The surface this binder covers, on a bacterial site-specific adenine DNA methyltransferase, combines a loop rich in hydrophobic and aromatic side chains, a pair of arginines, and the face of a helix near the C-terminus. The binder is a helical miniprotein of 71 residues. Every structure and outcome here is computed rather than measured, so all statements about binding are predictions.

Target sequence: MRGDVSHPNQGGFDVVIGNPPYVNRRELSYRITGFETDNVDDIYASCCERSAQITRPDGRLSLIVPIRSQFADRDESLRKFYERRFDAIWVSTFQERPAALFQVKVRSTIITAAGYGSVSELHTTLTHSWIEAFRPHLMATLRYSLRPAGSRTPNWMRASSDAMFELIDTLLAKGTISSTPLVRVSDYSVGFKKTATYFLSTYTVPPVTYDKTTHATVPLNEGKLFVQNRKDQLAASAIAASRLAFLWWTFTGDCFNVTKGTMSQIPFSPHAYGQDTFDALVELGERIEEALPAVRSWDLNSGKYVGGYAIPELRHLTGQADEIMLEAIGRIDLLPEIQYAHARMYKSTGISATTLRKLPFEVEV

Starting binder sequence: MIEEKIKEYVEIMKKEMKKLGLDDIDEKEFLKEFYKYAKRRGSNENTILADLYTFYMEYADRQIKKKKKKQ

In silico complex, binder last:
Amino acid sequence: MRGDVSHPNQGGFDVVIGNPPYVNRRELSYRITGFETDNVDDIYASCCERSAQITRPDGRLSLIVPIRSQFADRDESLRKFYERRFDAIWVSTFQERPAALFQVKVRSTIITAAGYGSVSELHTTLTHSWIEAFRPHLMATLRYSLRPAGSRTPNWMRASSDAMFELIDTLLAKGTISSTPLVRVSDYSVGFKKTATYFLSTYTVPPVTYDKTTHATVPLNEGKLFVQNRKDQLAASAIAASRLAFLWWTFTGDCFNVTKGTMSQIPFSPHAYGQDTFDALVELGERIEEALPAVRSWDLNSGKYVGGYAIPELRHLTGQADEIMLEAIGRIDLLPEIQYAHARMYKSTGISATTLRKLPFEVEV
Amino acid sequence: MIEEKIKEYVEIMKKEMKKLGLDDIDEKEFLKEFYKYAKRRGSNENTILADLYTFYMEYADRQIKKKKKKQ
């Protein structure tokens, strides 16, 4: 903060801390208005704005809020307000397991902010997984990463390191997995499951789900990323199988739902790095597809044998996607950083003791 | 002072490994490997405890995977 700025008689607190209520405005018997954040569904945003207003210029603020504050479109008003008010912001994010901040197991964000003026430093952490034994030391176990100046990264994107923040920013300059023009429907798609544990669960050949009792096929609950042709399908499937793609998902969203929006914005354009890179991705996509039958699996859930693929068993192939992508930009030195970040973010290997590798009945055909 | 904090963290980690039914941490070898890791990450006084914690989480995950493969 510059020493020529004076705030005599402005009043306000040296330190503001809190956990504002997470209540939808529709549940109130009165209206809260007059804030830049009036558009946000929950009143925590108005509380956050007011908390900033009562913090003196050289004071500090720390508030616990829902994780959606970092990425939801409606919360943009809150993020923009904080970026205009505080010159330094630290955003830490916490998983719901193995330990959670509250007894109610939710993912939480702590916004800590200081200084007066437009933001010059935005620091984020990964969605931090922590163990209860370290609760007295929790804040010391956080590693913050600095958003690059003029960054292309969206919202308050989380990052595992400064290097990963910069890598994502660099890749975004050359586009995303959804090559132009955008394809709405075609014969060629990369299917994906709407949750993920180790890798994004993607495939070029959809797995089959069966009713437990009738053994009839049942529709798969999946998303699809449509592309123009077969080679684009194979290249996109290889990119989506990468650790980098999984990390993009964990950096930019709620770390639970896999959406078409997330999938379509994976920051690696298959054609932007030359024909050799594209051809290598296509070849890798072919090898991954050829391997899918060997890793078929089923989970018994709600009276269905839900089909899937044990993709972690293909990590010798999917790991090559990260190598191709990093080589395309001359940054193979970052492979350990991708591997470190991935090790911190995956939830499980996706194989449980109850996962079946064979169905307990004969499939007709 | 920082060395005392590192020892404190390792003792917590040893207790956690025991609760998980995993092999005890060989402290000398564990710290030797941690300091190699910290050097590669560019750890400093402000980040070294966070990096130690991250190193442990990766270490513990590998030990859990080893145990599951033997079963």
């Amino acid at each position: 903060m510059r020493g020529d700025v004076s705030h005599p008689n402005q009043g306000g607190f040296d330190v503001v801390i809190g956990n504002p209520p997470y209540v939808n405005r529709r549940e109130l018997s009165y209206r809260i208005t007059g804030f830049e954040t009036d558009n946000v569904d929950d009143i925590y945003a108005s509380c956050c704005e007011r908390s900033a207003q009562i913090t003196r210029p050289d004071g500090r603020l720390s508030l616990i809020v829902p994780i959606r504050s970092q990425f939801a479109d409606r919360d943009e008003s809150l993020r923009k307000f904080y970026e205009r008010r505080f010159d330094a912001i630290w955003v830490s994010t916490f998983q719901e397991r193995p330990a959670a901040l509250f007894q109610v197991k939710v993912r939480s964000t702590i916004i800590t902010a200081a200084g007066y003026g437009s933001v010059s430093e935005l620091h984020t952490t990964l969605t931090h997984s922590w163990i209860e034994a370290f609760r007295p030391h929790l804040m010391a176990t956080l590693r913050y990463s600095l958003r690059p100046a003029g960054s292309r990264t969206p919202n308050w994107m989380r990052a595992s390191s400064d290097a990963m923040f910069e890598l994502i920013d660099t890749l975004l300059a050359k586009g995303t997995i959804s090559s132009t023009p955008l394809v709405r429907v075609s014969d060629y798609s990369v299917g994906f499951k709407k949750t993920a544990t180790y890798f994004l669960s993607t495939y070029t050949v959809p797995p089959v789900t069966y009713d437990k009792t009738t053994h009839a096929t049942v529709p798969l609950n999946e998303g699809k990323l449509f592309v123009q042709n077969r080679k684009d399908q194979l290249a996109a499937s290889a990119i989506a199988a990468s650790r980098l793609a999984f990390l993009w998902w964990t950096f930019t969203g709620d770390c639970f739902n896999v959406t078409k929006g997330t999938m379509s914005q994976i920051p690696f354009s298959p054609h932007a790095y030359g024909q050799d890179t594209f051809d290598a991705l296509v070849e890798l996509g072919e090898r991954i597809e050829e391997a899918l039958p060997a890793v078929r699996s089923w989970d018994l859930n709600s009276g269905k044998y839900v089909g899937g693929y044990a993709i972690p068993e293909l990590r010798h192939l999917t790991g090559q996607a990260d190598e191709i992508m990093l080589e395309a930009i001359g940054r193979i030195d970052l492979l350990p950083e991708i591997q470190y970040a991935h090790a911190r973010m995956y939830k499980s290997t996706g194989i449980s003791a109850t996962t079946l590798r064979k169905l307990p009945f004969e499939v007709e055909v | 002072m920082i060395e005392e904090k590192i020892k404190e963290y390792v003792e917590i980690m040893k207790k956690e490994m025991k609760k998980l039914g995993l092999d005890d941490i060989d402290e000398k070898e564990f710290l030797k490997e941690f300091y190699k890791y910290a050097k590669r990450r560019g750890s400093n006084e402000n980040t070294i405890l966070a990096d130690l914690y991250t190193f442990y989480m990766e270490y513990a995950d590998r030990q859990i995977k080893k145990k599951k493969k033997k079963q």

At the start, the binder's first helix lies along the target's I131, A133, F134 and H137. Its second helix faces the target's E337 and Y340, and its third runs past the target's hydrophobic loop and the arginines R143 and R344. Each candidate is built from, and compared with, the parent sequence, meaning the best design up to that point.

Problem: What happens if the binder goes from T to I at position 47?

Solution: The edit is predicted to be severely damaging. The binder's T47 sits in a loop, against the target's R143, and with isoleucine there the complex cannot be placed reliably. A small polar side chain may suit this spot beside a charged group better than a larger, greasy one.

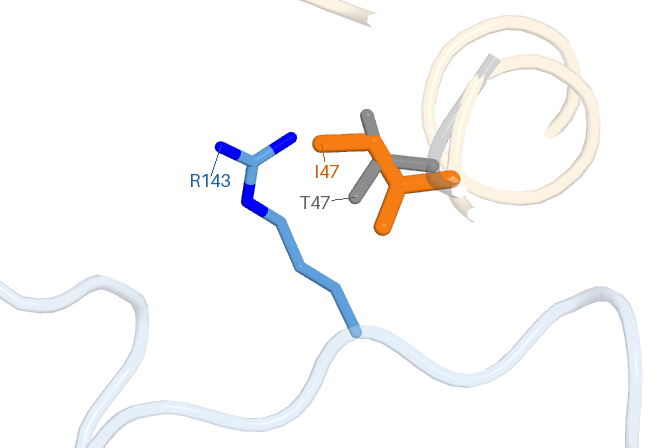
T to I at position 47, overlaid on the parent's pose near R143, with the old side chain gray, the new one orange and target residues blue. Throughout, dashed lines are the polar contacts of just the one model drawn; some don't hold up in repeat predictions, and the text doesn't count them.

Problem: How does the binder fare with E to H at position 16 and R to Y at position 41?

Solution: The modelled interaction gets weaker. In the first helix, H16 still touches the target's I131 but gives up A133. In the second, Y41 hydrogen-bonds to the target's R143, removing the closeness of like charges that came with arginine. However, it forfeits the salt bridge to the target's E337 and the contact with Y340. That may be a poor trade, though either edit could be responsible.

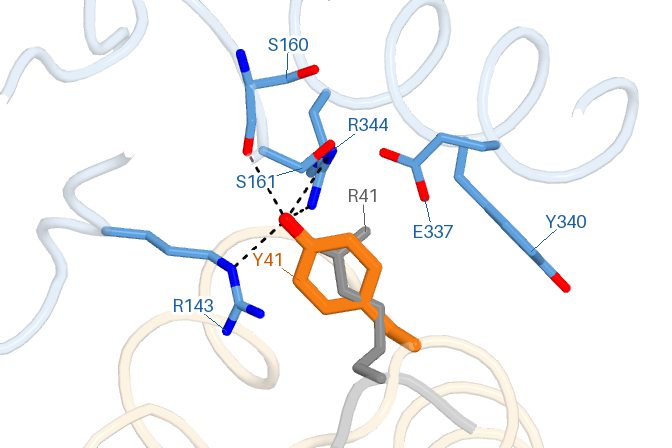
R to Y at position 41, with the target's R143, E337, Y340 and R344.

Problem: What about Y to H at position 9 with A to L at position 50?

Solution: This candidate underperforms badly in silico, and no dependable binding arrangement emerges. In the parent sequence, Y9 rests on the target's F134 and H137, while A50 in the third helix nestles against the target's T141, L142 and R143. Histidine offers less hydrophobic surface, and leucine may not fit where a methyl group did, but the effects cannot be separated.

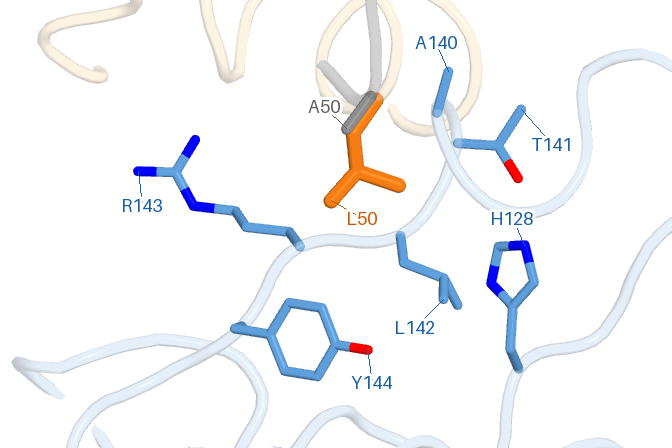
A to L at position 50, overlaid on the parent's pose beside the target's T141, L142 and R143.

Problem: What follows from Y to F at position 37 and D to E at position 51?

Solution: The pair is predicted to be highly damaging, leaving the binder's placement uncertain. The binder's Y37 leans on the target's Y340, and its D51 forms a salt bridge with the target's R143. Phenylalanine keeps the ring and glutamate keeps the charge. One possibility is that the longer acid upsets the geometry of the bridge, although that edit is not tested alone.

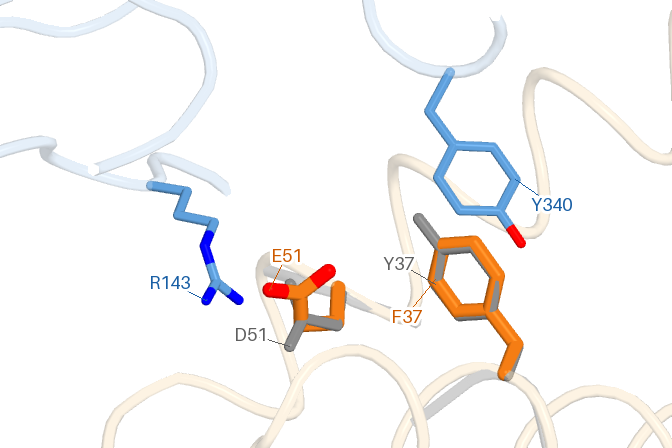
D to E at position 51 and Y to F at position 37, overlaid on the parent's pose with the target's R143 and Y340.

Problem: Where do E to D at position 8 and Y to L at position 37 lead?

Solution: They lead to a weaker modelled interaction. The binder's E8 hydrogen-bonds to the target's H137, a link the shorter aspartate does not make. Leucine likewise fails to hold the contact with the target's Y340. Both side chains seem to lack the necessary reach.

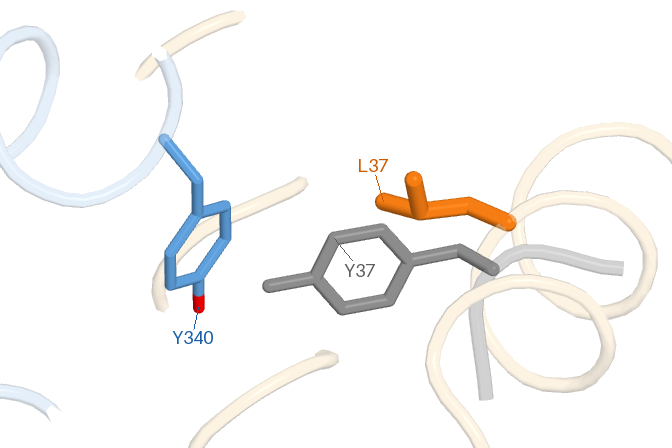
Y to L at position 37, with the target's Y340.

Problem: What is the effect of E to F at position 16?

Solution: The candidate falls far behind the parent sequence in silico, with no trustworthy pose. The binder's E16 lies against the target's I131 and A133, which might seem to invite a hydrophobic partner. Histidine also appeared here in a losing candidate, so a flexible chain may fit better than a rigid ring.

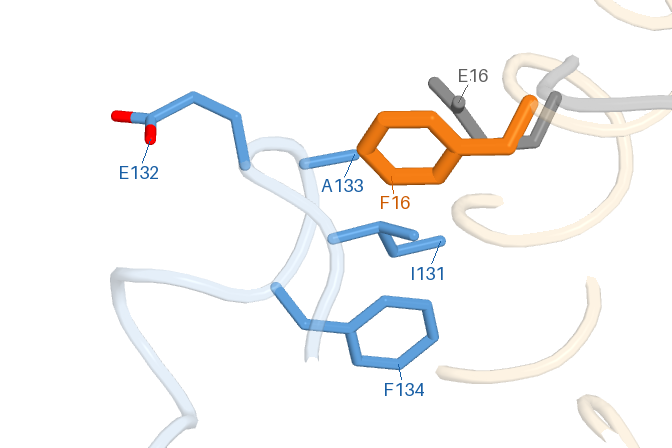
E to F at position 16, overlaid on the parent's pose near the target's I131, A133 and F134.

Problem: How do I to M at position 12 and Y to F at position 37 work together?

Solution: They are predicted to do heavy damage, and the complex is left without a well-defined arrangement. In the parent sequence, I12 fits against the target's A133 and F134. Methionine is also hydrophobic, but longer and more flexible. Its shape may matter, though the accompanying edit opposite the target's Y340 prevents a firm attribution.

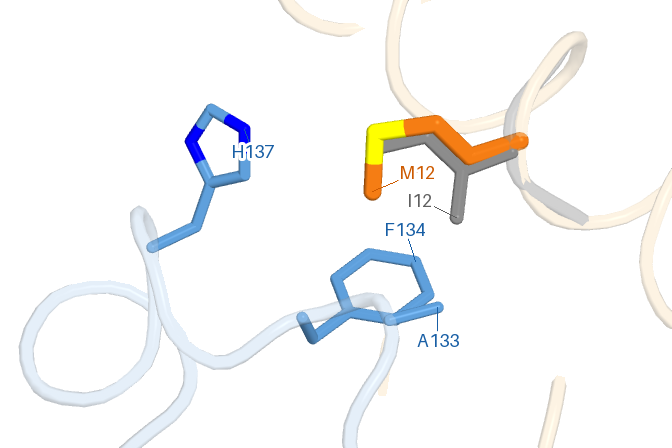
I to M at position 12, overlaid on the parent's pose with the target's A133, F134 and H137.

Problem: What does T to D at position 54 do?

Solution: The edit is predicted to be advantageous, and this candidate becomes the parent sequence. Threonine in the third helix merely touches the target's R344, whereas aspartate keeps that contact and adds a salt bridge. The binder's R41 also gains hydrogen bonds with the target's R143 and S160. Each of the two target arginines now has an acidic partner, a likely reason for the gain.

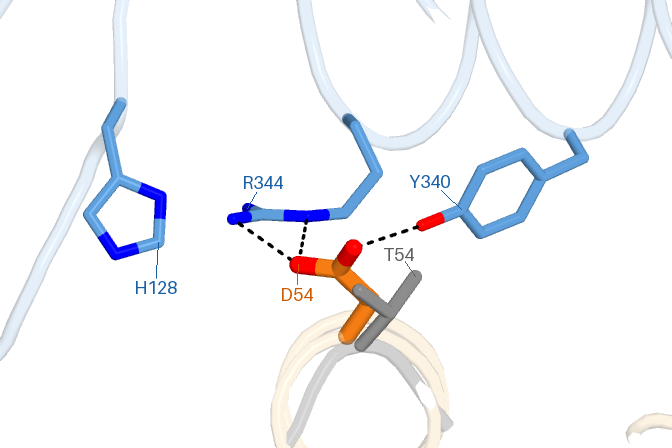
T to D at position 54, with the target's H128, Y340 and R344.

Problem: What comes of Y to P at position 37 and D to S at position 54?

Solution: The modelled interaction gets much weaker, and the binder has no reliable position. Serine cannot form a salt bridge with the target's R344. Proline removes the ring facing the target's Y340 and may distort the second helix as well. Either could contribute.

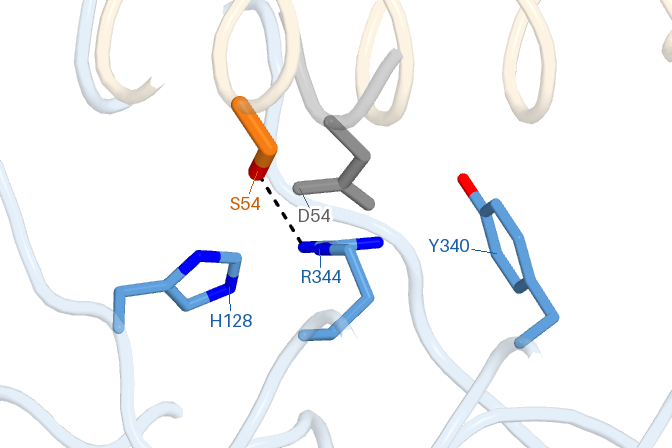
D to S at position 54, with the target's H128, Y340 and R344.

Problem: How does the first helix respond to E to S at position 8 and Y to R at position 9?

Solution: The candidate underperforms by a wide margin in silico and yields no convincing complex. Serine is probably too short to reach the target's H137. Arginine puts a charge where an aromatic ring covered the target's F134 and H137, plausibly a poor match for that patch.

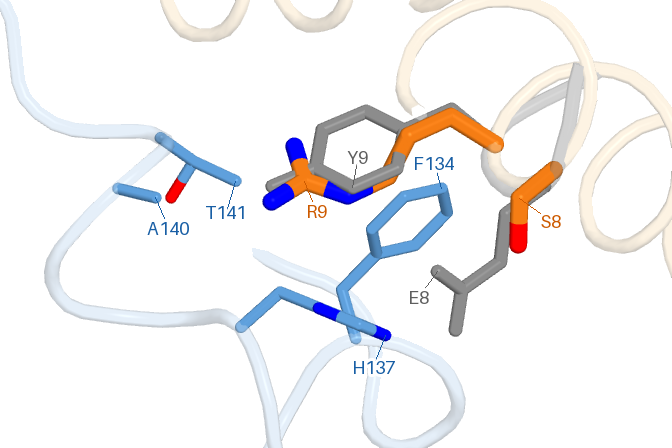
Y to R at position 9 and E to S at position 8, overlaid on the parent's pose near the target's F134, H137, A140 and T141.

Problem: What about M to F at position 13 with A to K at position 60?

Solution: Together they are predicted to be strongly damaging. The binder's F13 meets the target's F134 just as methionine did, and K60 only grazes the target's I131, where alanine made no lasting contact. Meanwhile, the binder's I12 and E16 both come away from the target's A133. Added bulk may be nudging the first helix out of place.

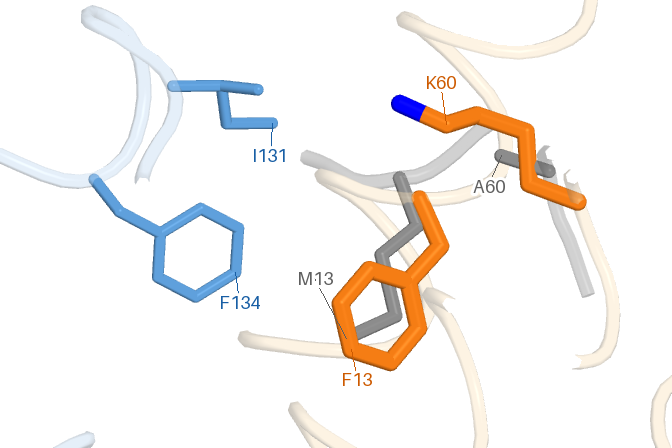
M to F at position 13 and A to K at position 60, with the target's I131 and F134.

Problem: What results from E to L at position 8 and M to Y at position 13?

Solution: A far weaker modelled interaction results. Leucine cannot hydrogen-bond to the target's H137 and scarcely reaches it. Tyrosine stays on the target's F134, but the binder's I12 again loses the target's A133, and its R41 loses the hydrogen bonds to the target's R143 and S160. A ring at position 13 may be awkward, although neither ring is tried alone.

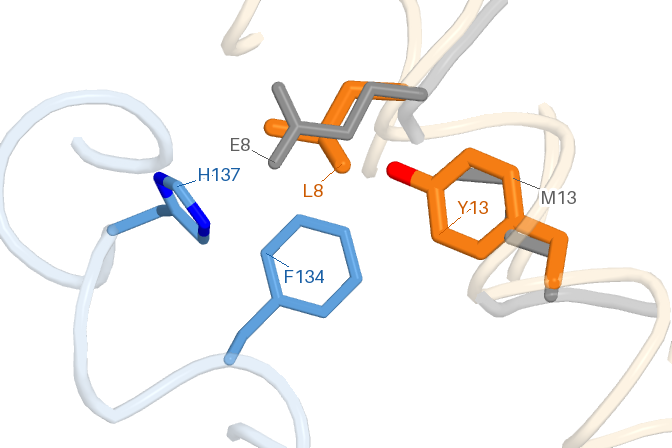
M to Y at position 13 and E to L at position 8, with the target's F134 and H137.

Problem: How does the binder do with Y to W at position 9 and Y to F at position 37?

Solution: It outperforms the parent sequence in silico and takes its place. Tryptophan retains the target's F134 and H137 and extends to A140 and T141. The binder's F37 stays on the target's Y340, joined by the binder's F55. These gains come despite the binder's E8 losing its bond to the target's H137 and its I12 losing the target's A133. The broader ring at position 9 is an appealing explanation, but it is not isolated. Phenylalanine at position 37, present in two earlier losing candidates, is evidently acceptable in this setting.

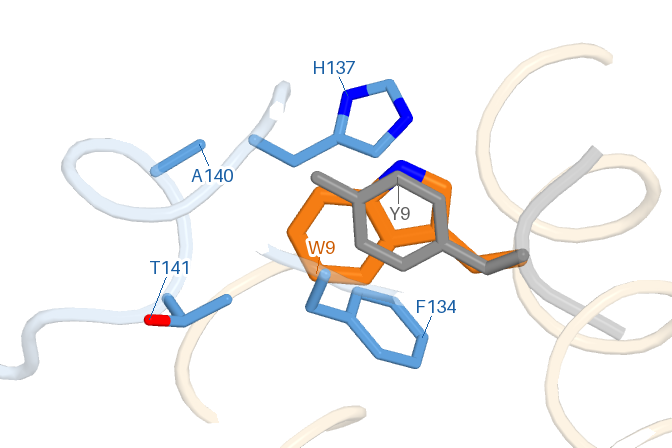
Y to W at position 9, with the target's F134, H137, A140 and T141.

Problem: What changes with R to W at position 40?

Solution: The edit is predicted to be tolerated, with no real gain, so the parent sequence stands. In the second helix, arginine touches the target's P336, and tryptophan spreads further, onto E337 and Y340. Yet the binder's F55 loses the target's Y340, and its M57 loses the target's R344. The gains and losses may simply cancel.

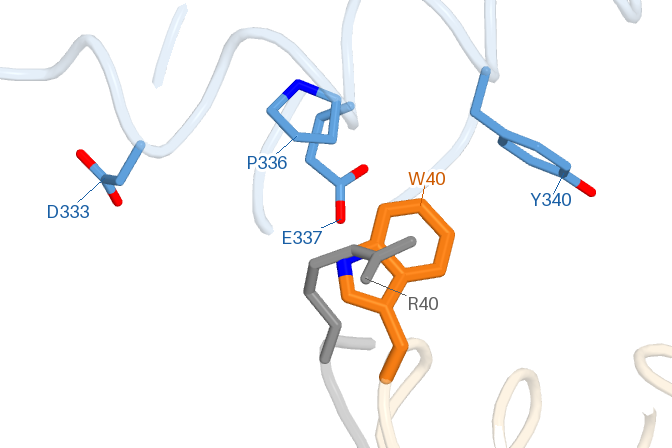
R to W at position 40, with the target's D333, P336, E337 and Y340.

The best design carries three edits: T to D at position 54, Y to W at position 9, and Y to F at position 37. It far outperforms the starting binder in silico, and its interface is predicted with confidence.

Final binder sequence: MIEEKIKEWVEIMKKEMKKLGLDDIDEKEFLKEFYKFAKRRGSNENTILADLYDFYMEYADRQIKKKKKKQ

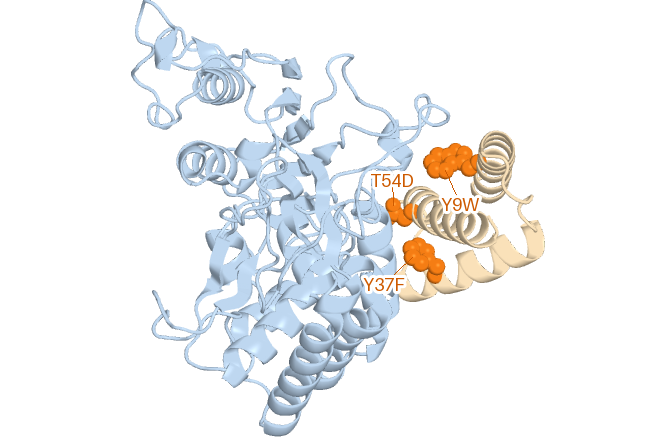
The final complex, with the target pale blue, the binder pale orange and the side chains that differ from the start as orange spheres.

For this target, the predictions favor aspartates at binder positions 51 and 54, opposite the target's R143 and R344, with the best evidence at 54. They favor a broad aromatic ring at binder position 9, over the target's F134, H137, A140 and T141, and another ring at 37, against the target's Y340. The binder's Y53 and M57, never edited, cover the target's I131, while its R41 pairs with the target's E337.

Elsewhere on the binder, the predictions favor keeping the small T47 and A50, along with I12, M13 and E16 beside the target's hydrophobic loop. Isoleucine at binder position 47 and phenylalanine at 16 are the clearest things to avoid. Paired edits also caution against rings at 13, leucine at 50, glutamate at 51, histidine or arginine at 9, and leucine or proline at 37.